# A minibinder for a DUF4440 domain-containing protein

Target sequence: METDNDKLQVLEVTRQLTLLLMIYKNVVEMNKILDPSFTLTHITGYVQSKEEWFSDIESERMKYYSCTEIKASVKIDGDKAIFVGQNLLDAQIWGTRNNWRLQQTMHLEKRNGKWIILKSVATTF

Starting binder: MSIYDRFRAQIERHLAELRPLKAEFAALASTPADRQFEGDVAYMEAGLEQLYEHVEESSVANTERLLRDSAAFLRELRERIRRLQ

Predicted complex (target, then binder):
């Protein structure tokens, strides 16, 4: 019951990021749910800092148009969580627009009653 | 030949072309902008490899779009190499 509530909260925050905030380029609200040292690891292993990612979003070097969720799962371990999502992401990434087939593994930690995303690691699906 | 076999052959052709050009661009790259573009090249290569591995699970439309986008990316990569030479 508490674990089920935690799963719903984790789903809510990860979906807020991928299905809303990234698409609307809302880096201010993104910063509220991302750890100060958040990183995005791309499918090639490139580790992008939060600041670099926000800069690419603001400059539209990375621009997200839509996101279709295929699958999502959450595992809760106390104040830690792992989210795995499979998405079809319509985005322009560094000059190339594509419908990316991305599996995102996000690590989260609960802080002061809120789930904060520590990092996101992308693989193919 | 199935549609998946044809897609795999196309992806292989793009990767076979991309990889030497990636190496050539890396040898010429010198500015921060060049370094960022290396990331673009590396990301495209990984996207093609991801598609190749999962071609039978992917939609025809997504596969065709990635192949079109990679063709456009290869043209851009050749142009940048030409300008740096």

All structures and binding effects described here are computed predictions, not measurements.

## Binder helices 2 and 3

Round 1 makes the substitution Q36E in helix 2, and the variant is expected to be a weaker binder than the starting design, which remains the reference. The change adds a negative charge, but neither design has a reliably placed complex, so contacts cannot explain the loss.

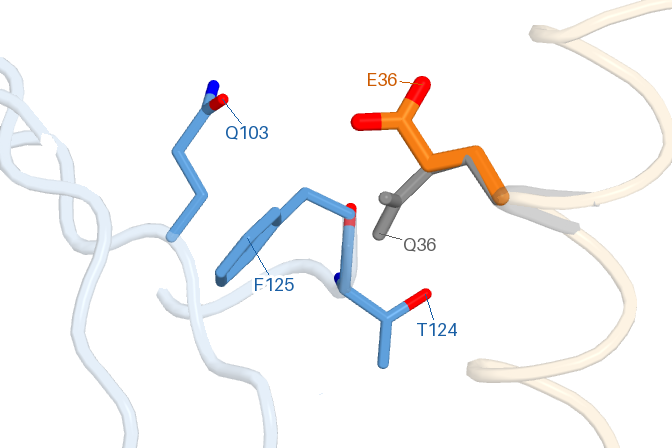
Q36E near target Gln103, Thr124 and Phe125, with the old binder overlaid on the new pose, the old side chain gray, the new one orange and target residues blue. These views use one predicted model apiece and draw its polar contacts as dashes; only those that persist from model to model count as bonds in the text.

Round 2 tries R65Y in helix 3, which leaves the prediction about level. An aromatic ring replaces a positive charge, the binding mode stays uncertain, and the substitution is not kept.

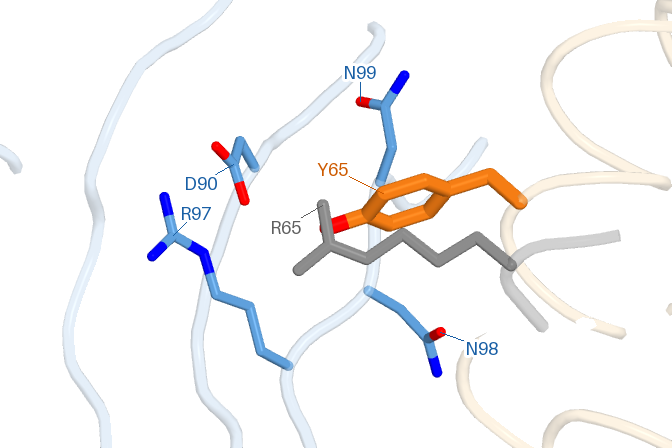
R65Y with target Asp90, Arg97, Asn98 and Asn99.

With Y43F in round 3, the prediction is again essentially unchanged, and the reference stays. Removing the hydroxyl from this helix 2 residue says little while neither version docks in a dependable way.

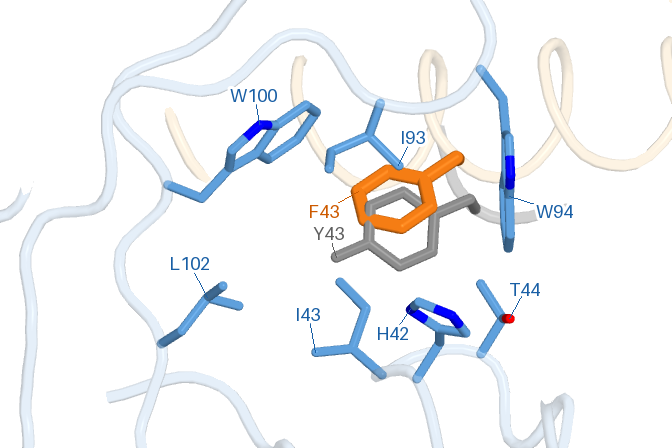
Y43F with target residues including His42, Trp94 and Trp100.

## Around target Trp94, Gly95 and Thr96

Round 4 introduces M44R in helix 2 and comes out far ahead in the prediction. A well-defined complex now appears. Binder Arg44 hydrogen-bonds to the backbone of target Gly95 and packs against target Thr96, to which its own backbone also bonds. Arginine has the length of methionine but ends in hydrogen-bond donors, which probably let it fasten onto the exposed backbone where this loop meets a strand. The variant becomes the reference.

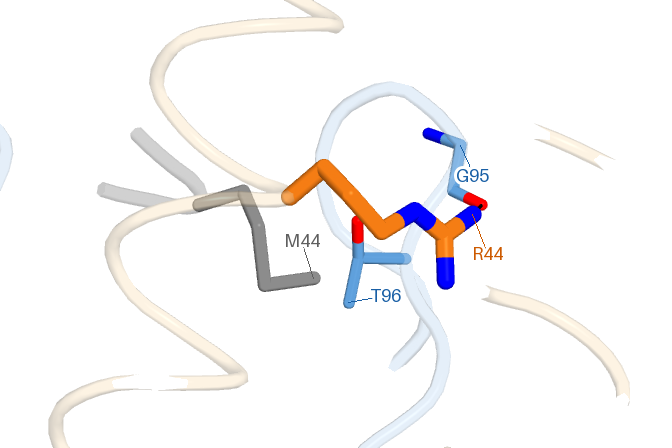
M44R with target Gly95 and Thr96.

D40S, in round 5, is expected to give a stronger binder and is carried forward. One helical turn from Arg44, binder Asp40 forms a salt bridge with target Arg61 and rests against target Trp94. Serine gives up the bridge, keeps the packing and hydrogen-bonds to the Trp94 backbone, while Arg44 loses its backbone bond to Thr96. A small hydroxyl close to the loop seems to be worth more here than a charge pair, which must compete with water.

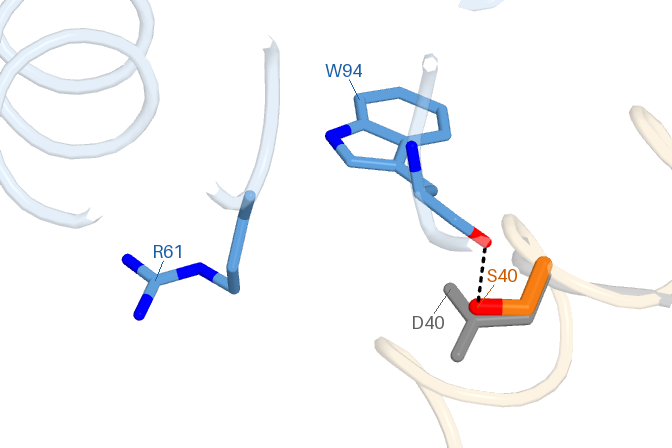
D40S with target Arg61 and Trp94.

Round 6 combines A42G/R44N/R65K and falls far behind in the prediction. Binder Ala42 packs against target Thr44, which glycine only grazes. The shorter Asn44 loses the bonds that the Arg44 side chain makes to target Gly95 and Thr96. Lys65 has no lasting contact, whereas Arg65 lies against target Arg97 and bonds to its backbone. New bonds from binder Gln50 and His54 to the backbones of target Asn99 and Phe125 evidently do not compensate. No single substitution can be blamed, and the reference stands.

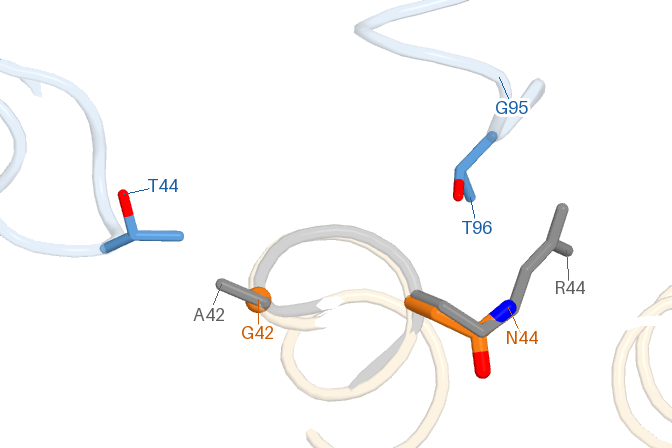
R44N and A42G with target Thr44, Gly95 and Thr96.

## The surface around target His42 and Trp100

Y43P, the substitution in round 7, is expected to make a much weaker binder. In the reference, binder Tyr43 hydrogen-bonds to target His42 and packs among target His42, Ile43, Thr44, Ile93, Trp94 and Trp100. With proline, no reliable complex remains. Losing the aromatic ring is a likely cause, perhaps compounded by proline's tendency to break helices.

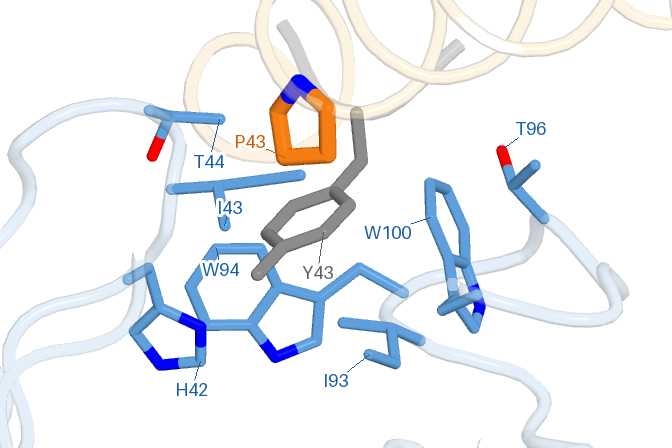
Y43P overlaid on the earlier pose, with target residues including His42, Ile93 and Trp94.

In round 8, A46L comes out far behind in the prediction. Binder Ala46, a turn beyond Tyr43, sits against target Ile43, and with leucine the docking becomes uncertain. There may be too little room for more than a methyl group.

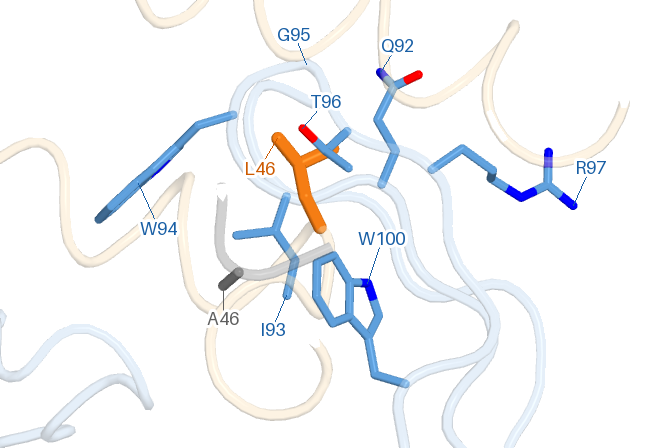
A46L overlaid on the earlier pose, with target residues including Ile93, Trp94 and Trp100.

Round 9 tests Y43F/H54F/L66Y, and a much weaker binder is expected. Binder Phe43 keeps part of the tyrosine's packing but loses target Ile43, Trp100 and the bond to His42. Phe54 still leans on target Arg101, without the hydrogen bond that histidine makes. Tyr66 adds target Thr96 to leucine's contact with Asn98, while binder Arg44 and Arg65 lose their bonds to Thr96 and Arg97. Extra nonpolar surface appears a poor exchange for these bonds, although the three effects cannot be separated.

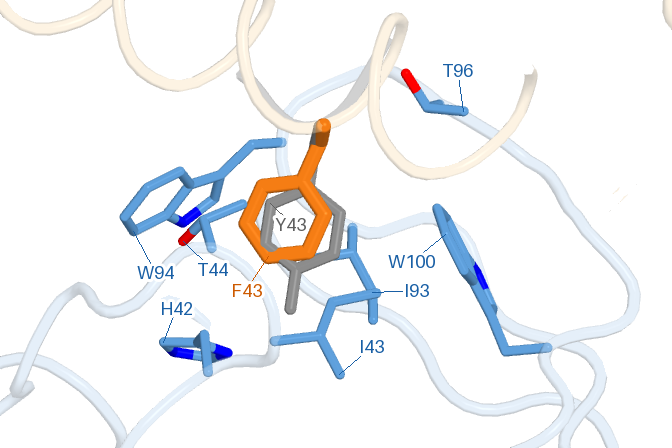
Y43F with target residues including His42, Ile43 and Trp100.

Y43R puts round 10 far behind in the prediction. The tyrosine's contacts give way to an ill-defined complex. Arginine is long and can donate hydrogen bonds, but its flexible, charged side chain is presumably a poor match for a patch rich in isoleucine and tryptophan.

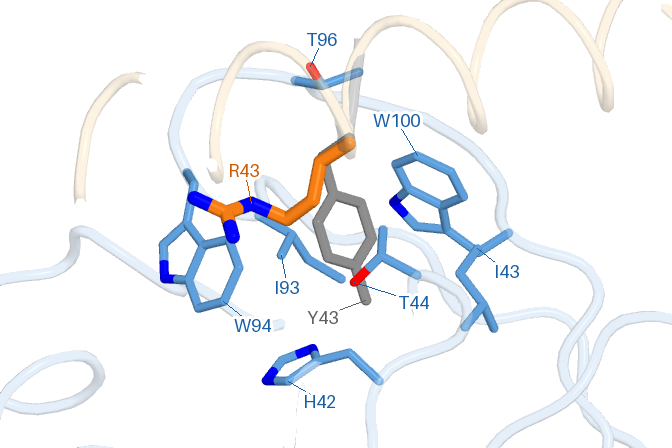
Y43R overlaid on the earlier pose, with target residues including Ile93, Trp94 and Trp100.

## The flanks at target Arg101, Trp94 and Asn98

Round 11 reverses a charge in helix 2 with E57K, and the result is expected to be a much weaker binder. Binder Glu57 only brushes target Arg101. Lysine makes no persistent contact, and nearby binder His54 loses its hydrogen bond to that arginine. Repulsion between positive charges may be responsible, which would explain how a residue with so little contact can matter.

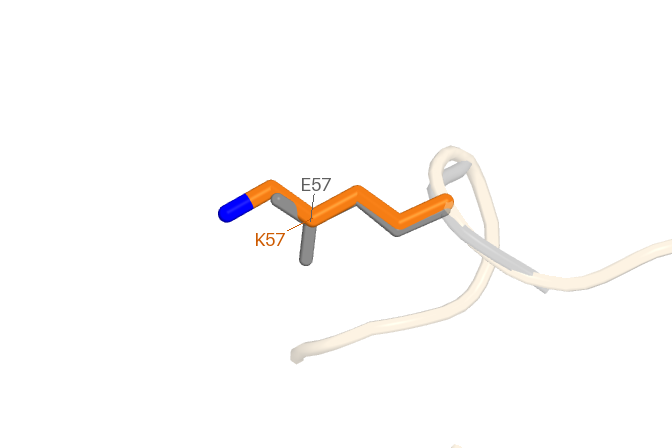
E57K with the old binder overlaid on the new pose and no target residue close enough to draw.

S40M comes out behind in the prediction for round 12. Methionine still packs against target Trp94 but lacks the serine's bond to its backbone. Aspartate at this binder position lacks that bond too, so both comparisons point to the value of the hydroxyl.

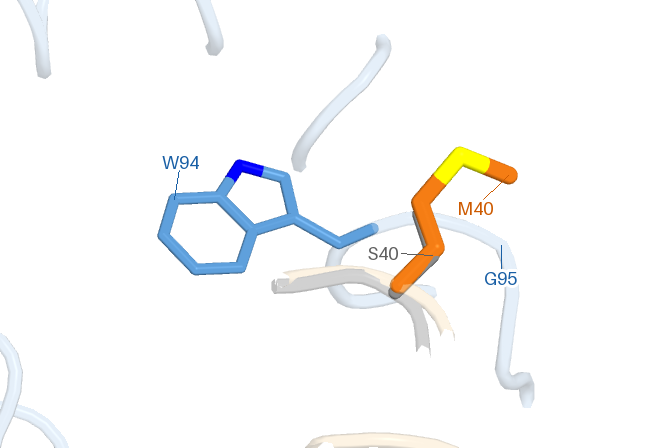
S40M with target Trp94 and Gly95.

Round 13 places L66T in helix 3, giving what is expected to be a far weaker binder. Binder Leu66 packs against target Asn98, and with threonine the complex can no longer be placed reliably. The smaller, polar residue may weaken this contact or the packing of the binder's own helices.

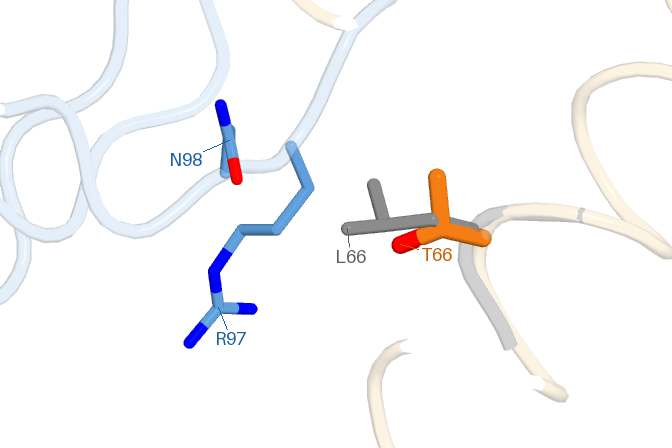
L66T overlaid on the earlier pose, with target Arg97 and Asn98.

## Across the helical face

For Y43N/H54D/R65D in round 14, the prediction lands far behind the reference. Binder Tyr43 loses its ring, and aspartates replace His54 and Arg65, which bond to target Arg101 and the Arg97 backbone. No dependable pose survives. Placing acids near target arginines is not enough to offset these losses, though the share of each substitution is unknown.

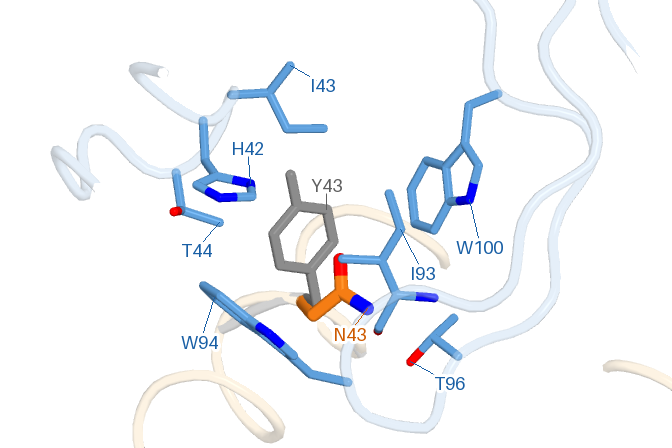
Y43N overlaid on the earlier pose, with target residues including His42, Trp94 and Trp100.

Round 15 tries Y43I, and this variant is also expected to be a much weaker binder. Its binding mode is uncertain. Isoleucine is hydrophobic, but it has neither tyrosine's flat ring nor the hydroxyl that can reach target His42, suggesting that nonpolar character alone is insufficient.

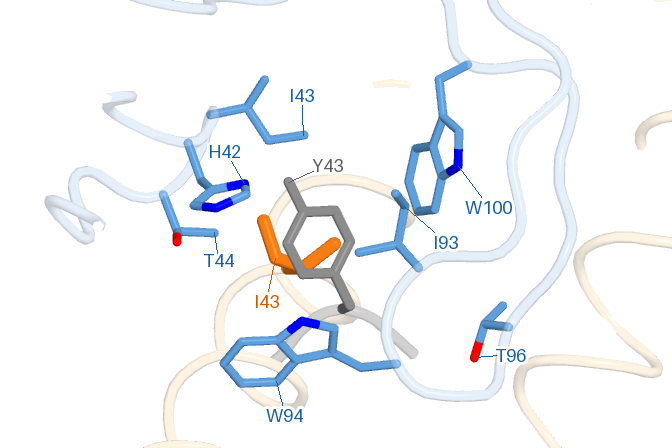
Y43I with target residues including His42, Ile93 and Trp100.

A46R/Q50Y/H54V, in round 16, comes out far behind in the prediction. The binder shifts on the target. Its Arg46 leaves alanine's partner, target Ile43, and bonds to Thr96 and the Trp94 backbone. Binder Gln50 and His54 both bond to target Arg101 in the reference, but Tyr50 instead bonds to target Glu52 and Asp56 and packs on Tyr46, Asp56 and Trp94, while Val54 scarcely reaches Tyr46. Binder Ser40 and Ala42 lose their packing, and Arg44 its bond to Thr96. The new contacts apparently cannot repay the loss of the original arrangement.

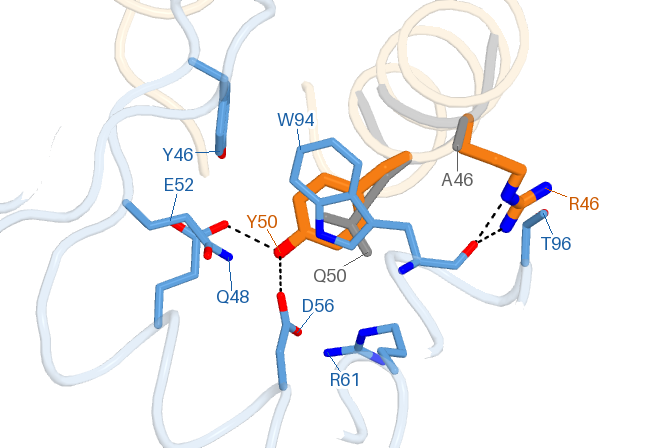
Q50Y and A46R, with the old binder overlaid on the new pose and target residues including Tyr46, Glu52, Asp56 and Trp94.

Round 17 brings together E24Q/S58D/L66I, which is expected to yield a stronger binder and becomes the reference. Binder positions 24, in helix 1, and 58, in a loop, have no lasting target contact before or after. Ile66 touches target Asn98 more lightly than leucine does. Binder Gln50 gains a bond to the backbone of target Asn99, but that bond also appears in round 6, so the contacts do not clearly explain the gain, and no one substitution can take the credit.

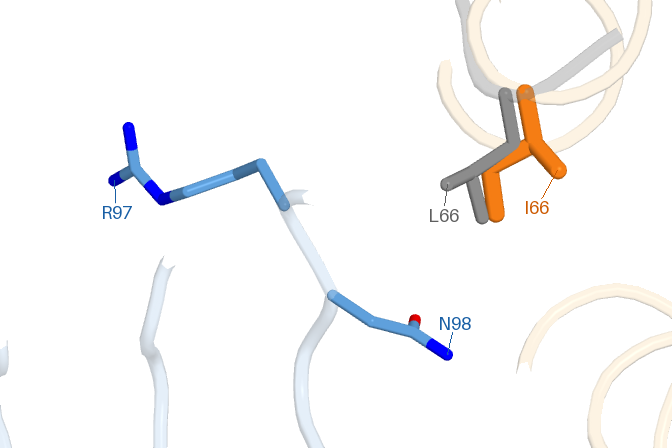
L66I with target Arg97 and Asn98.

## The whole interface

The best design overall carries E24Q/D40S/M44R/S58D/L66I. It comes out far ahead of the start in the prediction, with a confidently modelled interface.

Final binder: MSIYDRFRAQIERHLAELRPLKAQFAALASTPADRQFEGSVAYREAGLEQLYEHVEEDSVANTERILRDSAAFLRELRERIRRLQ

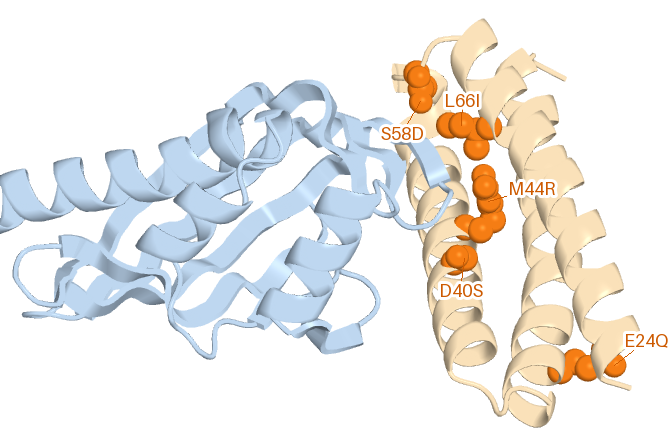
The final complex, with the target pale blue, the binder pale orange and side chains that differ from the start as orange spheres.

The predictions favor a helix that combines an aromatic anchor with hydrogen bonds to the target's exposed backbone from Trp94 to Arg101. Binder Tyr43 is that anchor, packing among target His42, Ile93, Trp94 and Trp100 and bonding to His42. Beside it, position 44 calls for arginine's long reach to target Gly95 and Thr96, and position 40 for serine's small hydroxyl at Trp94. Alanines at binder positions 42 and 46 suit the close approach.

Farther out, the predictions favor keeping binder Gln50 and His54 bonded to target Arg101, and Arg65 bonded to the Arg97 backbone, although their replacements in the docked complex are tested only in combinations. Binder Gln36 rests on target Arg61, and position 66 fares best with leucine or isoleucine. The changes to avoid in the binder are a non-aromatic residue at 43, bulk at 46, a positive charge at 57, threonine at 66, and exchanges that give up established hydrogen bonds for nonpolar packing.